User: How does this 66-residue minibinder sit on its target, a PIN domain-containing protein from Bacillota?

Target: MIYVVDTNVFSRSLNNLSLDVFGEDIYVPWSDGMNNGQIISVDEVYNELDNHWGASVAKNKRTKEGAWLHDHKSAFKNLTNEECKIVADIFKSKKFREGVKEKSLRNGTPEADAFLVAKAKIVSGIIVTDESNTKPNAEKIPNICVAFEVPYITKDDFYRVLKNISKGQAELDSVTVYRKLKCKENTA

Starting design: NRLAASIRFNRMLTRQLKEYFALMPEAEDSPAEAEARRLYRQLLNVPEEDVAEVSRIQDRIFELLQ

In silico complex, binder last:
């Protein structure tokens, strides 16, 4: 199974889970997955992370987090021509096109959401994201995933996947794979 | 830098349209698709610094492809 990881999963993990403390359960299996092609992202995500963590600065100026990102740069992939076509298909939706454009201009950074979904669609991967999946907000990656029939898991479920890998267990044991938004039941 | 961000976003969209039309057989175009393809060719001649005109043409292309 290939996992396609969103920017906020990297950034919230590096902010909240020290590389020194969480290596065996989280960062070692994460590194192993990135080195063997099981865990990937896109170049646009690397560029966003580099802006914050300084992965591309001189080696003697890198933080631990910047160095870890730099050491795994090969896991951040370019889009293929077929994936670029899927991005165009996503942007046929006026709501997705306008929402992503507004987010990109507001933040002043590349927005990788459509690229992540297009990559996951072609490689038959699972998106890993920490964005809310309870509201039909066009600029959020779960809404694009649902529209393009791309499965996704949360950051917390991704940590369970990483622990399963380190224990030699099935990757999807004890995780919820979403194919729809997490909505309250109609009778609830 | 807002201009630079707009140029980067517009370049990205133009790249995606290039791949879209490369994979789509022109002989099978509907009238709307034929117009969208004509606008894409026209778009390639617009200076990228004219972000308003690039965006206007791109929005029209996507509207036709809807």
């Amino acid at each position: 199974m290939i996992y396609v990881v969103d920017t906020n999963v990297f950034s919230r993990s590096l902010n909240n889970l020290s590389l020194d403390v969480f290596g065996e359960d989280i960062y070692v299996p994460w590194s192993d997955g990135m080195n063997n092609g099981q865990i990937i992202s896109v170049d646009e995500v690397y560029n966003e992370l580099d802006n914050h963590w300084g992965a591309s600065v001189a080696k003697n100026k890198r933080t631990k987090e910047g160095a870890w990102l730099h050491d795994h740069k090969s896991a951040f992939k370019n889009l293929t021509n077929e994936e670029c076509k899927i991005v165009a298909d996503i942007f046929k939706s006026k709501k997705f096109r306008e929402g992503v454009k507004e987010k990109s201009l507001r933040n002043g950074t590349p927005e990788a959401d459509a690229f992540l979904v297009a990559k996951a669609k072609i490689v038959s991967g699972i998106i890993v994201t920490d964005e809310s999946n309870t509201k039909p907000n066009a600029e959020k990656i779960p809404n694009i995933c649902v529209a393009f029939e791309v499965p996704y898991i949360t950051k917390d479920d991704f940590y369970r996947v990483l622990k399963n890998i380190s224990k030699g267990q099935a990757e999807l044991d004890s995780v919820t794979v979403y194919r729809k938004l997490k909505c309250k039941e109609n009778t609830a | 830098n807002r201009l630079a961000a707009s140029i980067r976003f517009n370049r990205m969209l133009t790249r995606q349209l290039k791949e879209y039309f490369a994979l789509m057989p022109e002989a099978e175009d509907s009238p709307a698709e034929a117009e969208a393809r004509r606008l894409y060719r026209q778009l390639l001649n617009v200076p990228e610094e004219d972000v308003a005109e690039v965006s206007r043409i791109q929005d029209r292309i996507f509207e036709l492809l809807q």

Reply: All structures and binding outcomes here are computed, not measured. The binder lays helices 1 and 3 against a mostly helical site. On helix 1, F9 meets target V100, K101 and S104, M12 and L13 share target F91, and Q16, E19, Y20 and L23 line the target's stretch from C84 to K92. On helix 3, F62 rests against target A88, F91 and R97, while D59 forms a salt bridge with R97.

User: Is binding worse or better with A to I at position 5 of the binder?

Reply: Neither, by prediction. On helix 1, A5 only grazes target L105, whereas isoleucine reaches S104, L105 and G108. The added contact brings no clear gain, so the starting design stays.

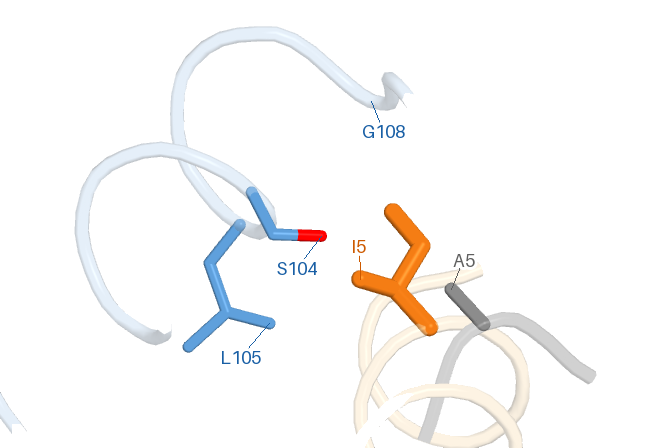
A to I at position 5 beside target S104, L105 and G108, with the old side chain gray, the new one orange and target residues blue. Each close-up shows one of several predicted models, with close polar atoms joined by dashes; the text goes by what most predictions agree on, which may be fewer bonds.

User: Does L to K at position 65 weaken or strengthen binding?

Reply: It weakens predicted binding. L65, on helix 3, lies against target K92, while lysine finds no lasting partner. Leucine probably suits the hydrocarbon stem of K92, which a second positive charge may repel.

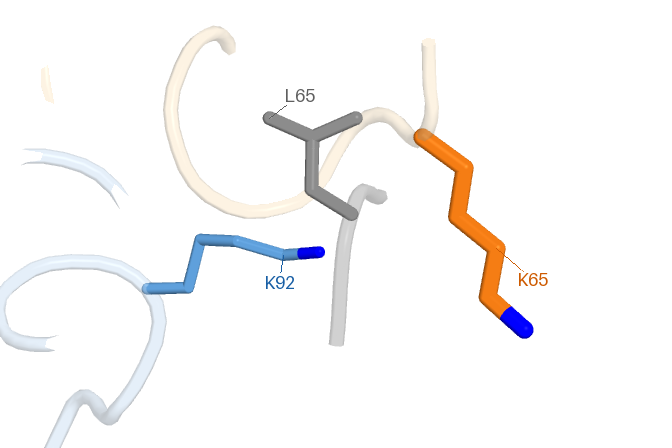
L to K at position 65, with target K92.

User: How would F to I at position 62 change the interaction?

Reply: It would be expected to weaken it greatly. F62 spans target A88, F91 and R97, and the mutant cannot be placed reliably, so its contacts are unknown. A shorter, branched side chain may fail to fill the ring's space.

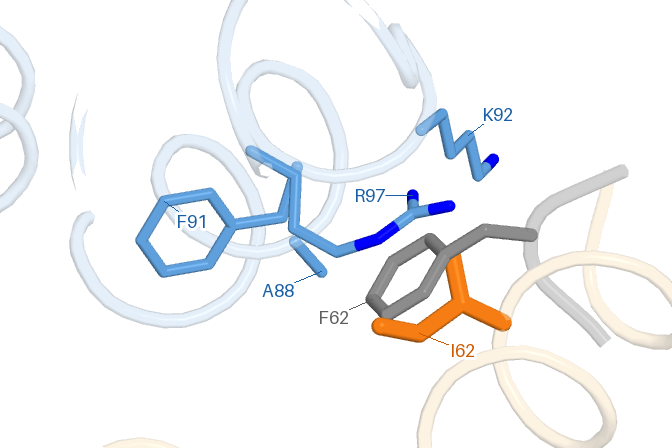
F to I at position 62, with target A88, F91, K92 and R97.

User: Is binding worse or better with A to M at position 5?

Reply: It is modelled as about the same. Methionine extends to target L105 and G108, but as with isoleucine, extra hydrophobic bulk here earns little.

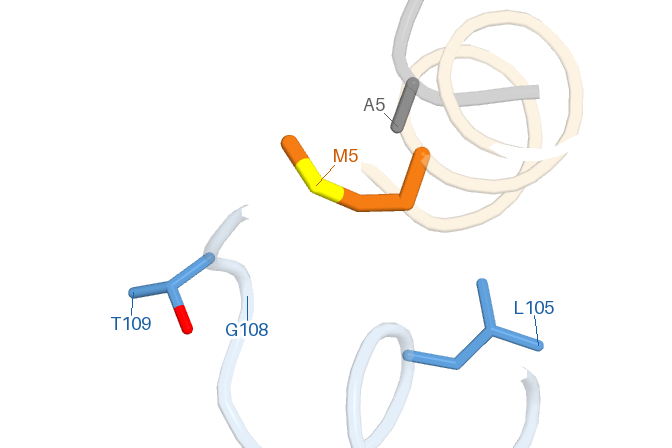
A to M at position 5, with target L105, G108 and T109.

User: Does Y to D at position 20 weaken or strengthen binding?

Reply: The prediction is weaker binding. Y20 covers target K85, A88 and K92 and hydrogen-bonds to K92. Aspartate merely brushes C84 and A88. It seems too short to replace the ring's packing or pair with those lysines.

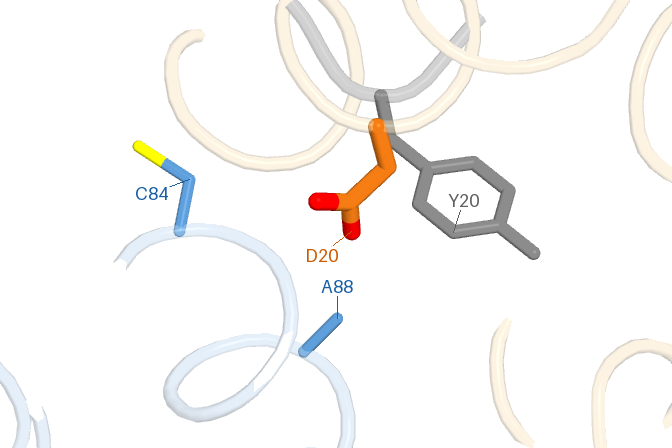
Y to D at position 20, with target C84 and A88 and the old binder overlaid on the new pose.

User: How would L to Y at position 23 change the interaction?

Reply: It likely wouldn't change it, as modelled. Tyrosine keeps leucine's contact with target K85 and adds N81, without evident benefit. The starting design remains the best design so far.

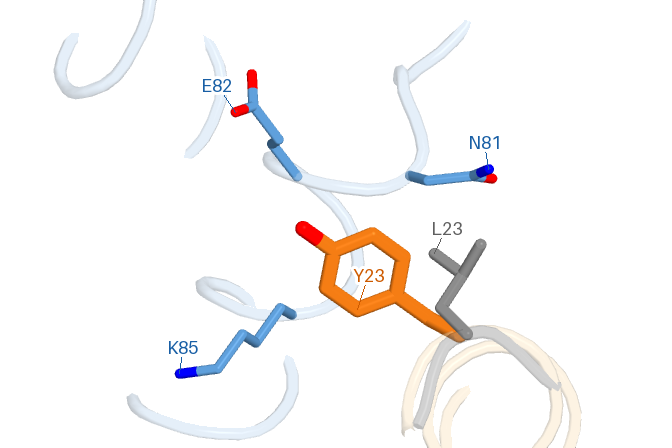
L to Y at position 23, with target N81, E82 and K85 and the old binder overlaid on the new pose.

User: Is binding worse or better with S to A at position 6?

Reply: Better, by prediction, and this mutant becomes the best design so far. Both residues only skim target L105, so contacts don't explain it. Alanine favors helices more than serine does and may steady helix 1.

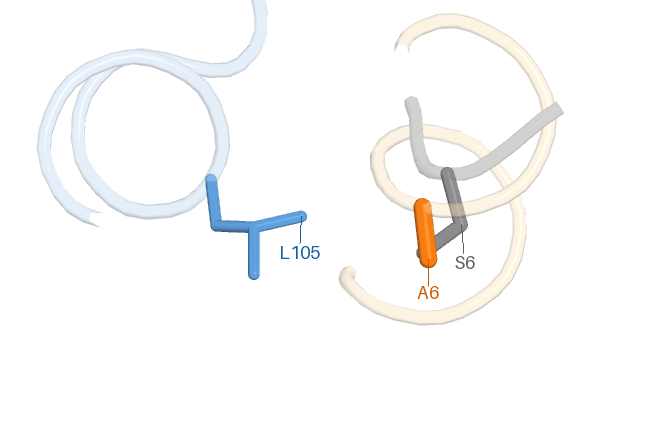
S to A at position 6, with target L105.

User: Does E to R at position 19 weaken or strengthen binding?

Reply: It strengthens predicted binding, and the replacement is kept alongside A6. Arginine retains glutamate's contact with target C84 and adds a hydrogen bond to the backbone of target L79. Meanwhile, binder Q16 shifts from target C84 to F115, and binder Y20 loses its K85 contact and K92 hydrogen bond. The gain could reflect the new bond, the repacking or the removal of glutamate's charge.

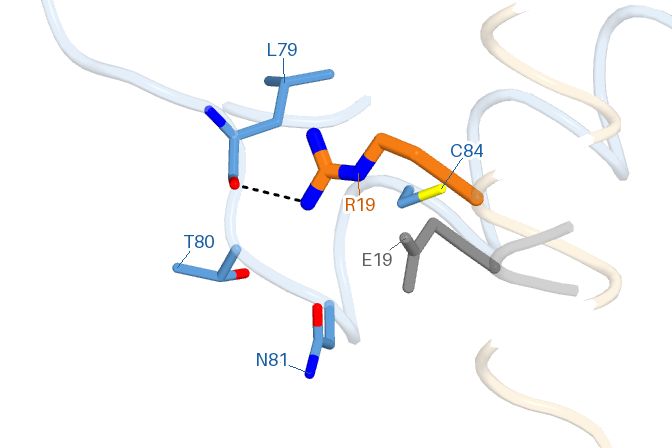
E to R at position 19, with target L79, T80, N81 and C84.

User: How would L to F at position 13 change the interaction?

Reply: It would weaken it sharply in the prediction. Both side chains touch target F91 and R97, so the local contacts don't account for that. Binder R2 and A5 lose target L105, and binder F62 loses target K92, suggesting that the bulkier ring nudges the helices out of place.

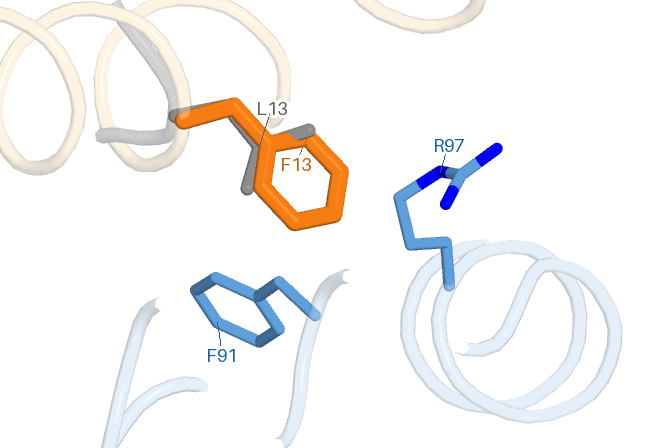
L to F at position 13, with target F91 and R97.

User: Is binding worse or better with S to E at position 55?

Reply: Neither, as computed. On helix 3, serine's hydrogen bond to target K101 becomes a salt bridge. Charged groups pay to shed water, which may cancel the attraction, and S55 stays.

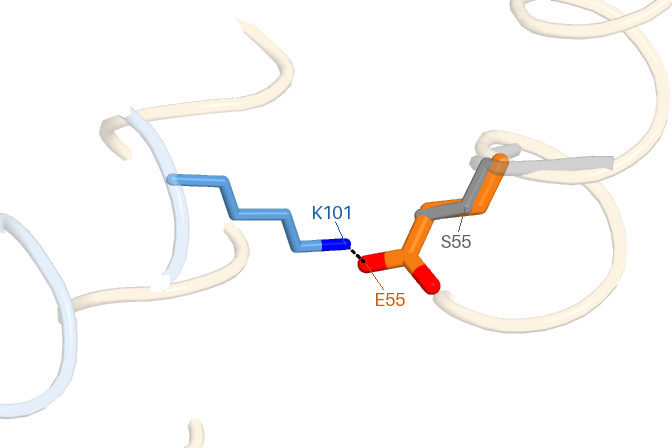
S to E at position 55, with target K101.

User: Does M to Q at position 24 weaken or strengthen binding?

Reply: Predicted binding holds steady. This position lies in a binder loop, where neither residue keeps contact with the target.

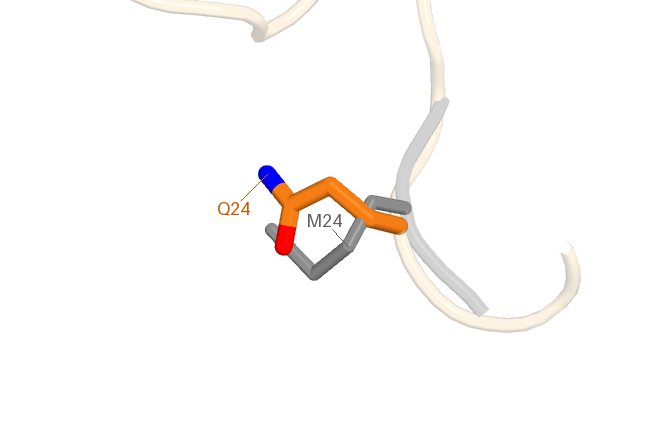
M to Q at position 24, with no target residue near enough to draw.

User: How would Q to A at position 16 change the interaction?

Reply: It would be expected to weaken it greatly. Q16 touches target V87 and F115, but alanine reaches only V87, probably leaving a gap over this hydrophobic patch.

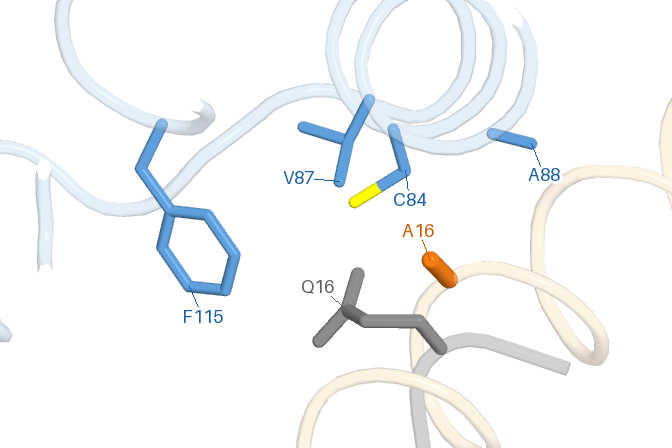
Q to A at position 16, with target C84, V87, A88 and F115.

User: Is binding worse or better with Q to I at position 16?

Reply: Better, by prediction. Isoleucine keeps target V87 and F115 and adds C84 and A88. Together with the alanine result, this suggests the patch needs filling and prefers hydrocarbon to a polar amide. The best design so far now carries A6, I16 and R19.

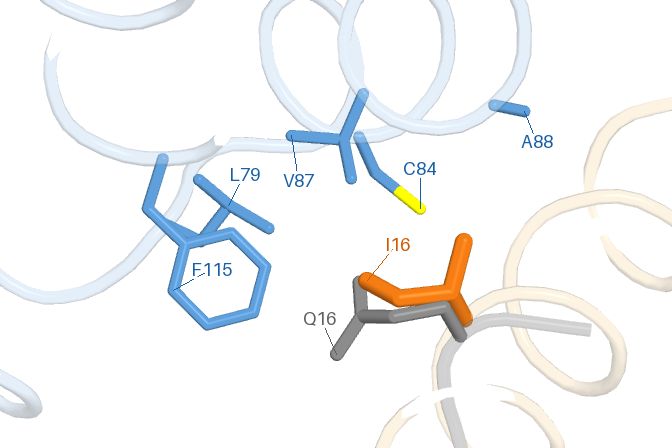
Q to I at position 16, with target L79, C84, V87, A88 and F115.

User: Does R to I at position 19 weaken or strengthen binding?

Reply: Neither, as modelled, so R19 stays. Arginine now hydrogen-bonds to target N81 and the L79 backbone and touches C84, while isoleucine simply rests against N81 and C84. Those bonds therefore look replaceable, and the earlier gain may owe more to losing glutamate.

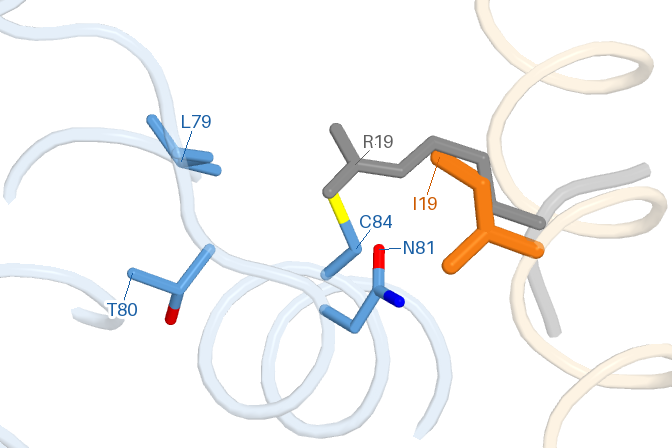
R to I at position 19, with target L79, T80, N81 and C84.

User: How would R to Q at position 8 change the interaction?

Reply: No real change is predicted. R8 hydrogen-bonds to the backbone of target G108, whereas glutamine only grazes G108 and P110. That bond seems to contribute little, and the replacement is not kept.

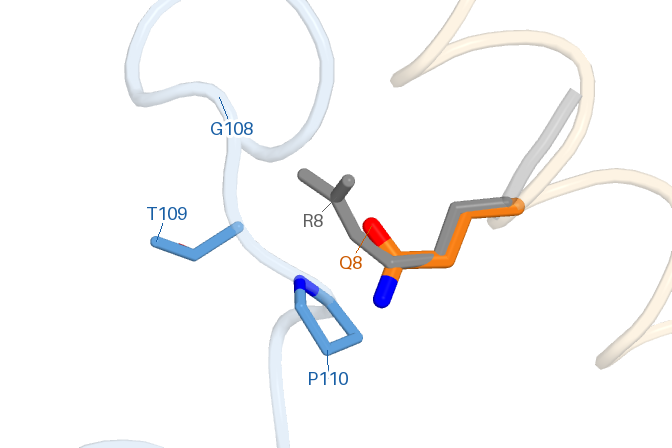
R to Q at position 8, with target G108, T109 and P110.

User: Which design is best overall?

Reply: The one combining S to A at position 6, Q to I at position 16 and E to R at position 19. It is predicted to bind far better than the starting design, with a confidently modelled interface.

Final design: NRLAAAIRFNRMLTRILKRYFALMPEAEDSPAEAEARRLYRQLLNVPEEDVAEVSRIQDRIFELLQ

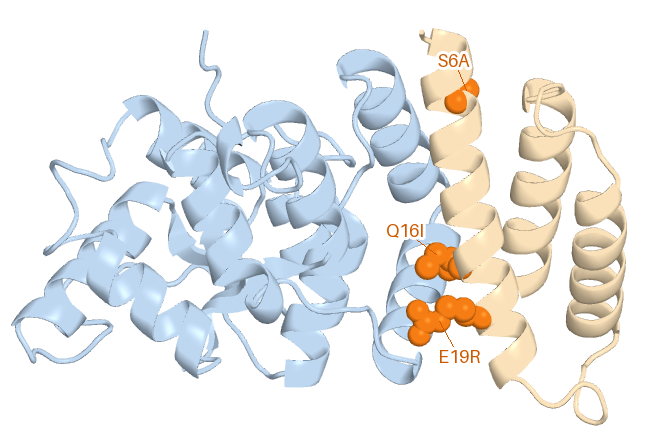
The final complex, with the target pale blue, the binder pale orange and side chains that differ from the start as orange spheres.

User: What does this target want from a binder?

Reply: The predictions favor a closely fitted hydrophobic center: isoleucine at binder position 16 over target C84, V87, A88 and F115, leucine at 13 and an aromatic ring at 62, both against target F91 and R97. They also favor tyrosine at 20, leucine at 65, alanine at 6 and arginine at 19, where isoleucine does about as well. Binder F9, M12 and D59 contact the target too, but their importance is untested.

They argue against alanine at 16, phenylalanine at 13, isoleucine at 62, aspartate at 20 and lysine at 65. Binder positions 5, 8, 23, 24 and 55 tolerate the replacements tried, but added contacts or a salt bridge at these outlying positions bring no clear predicted gain.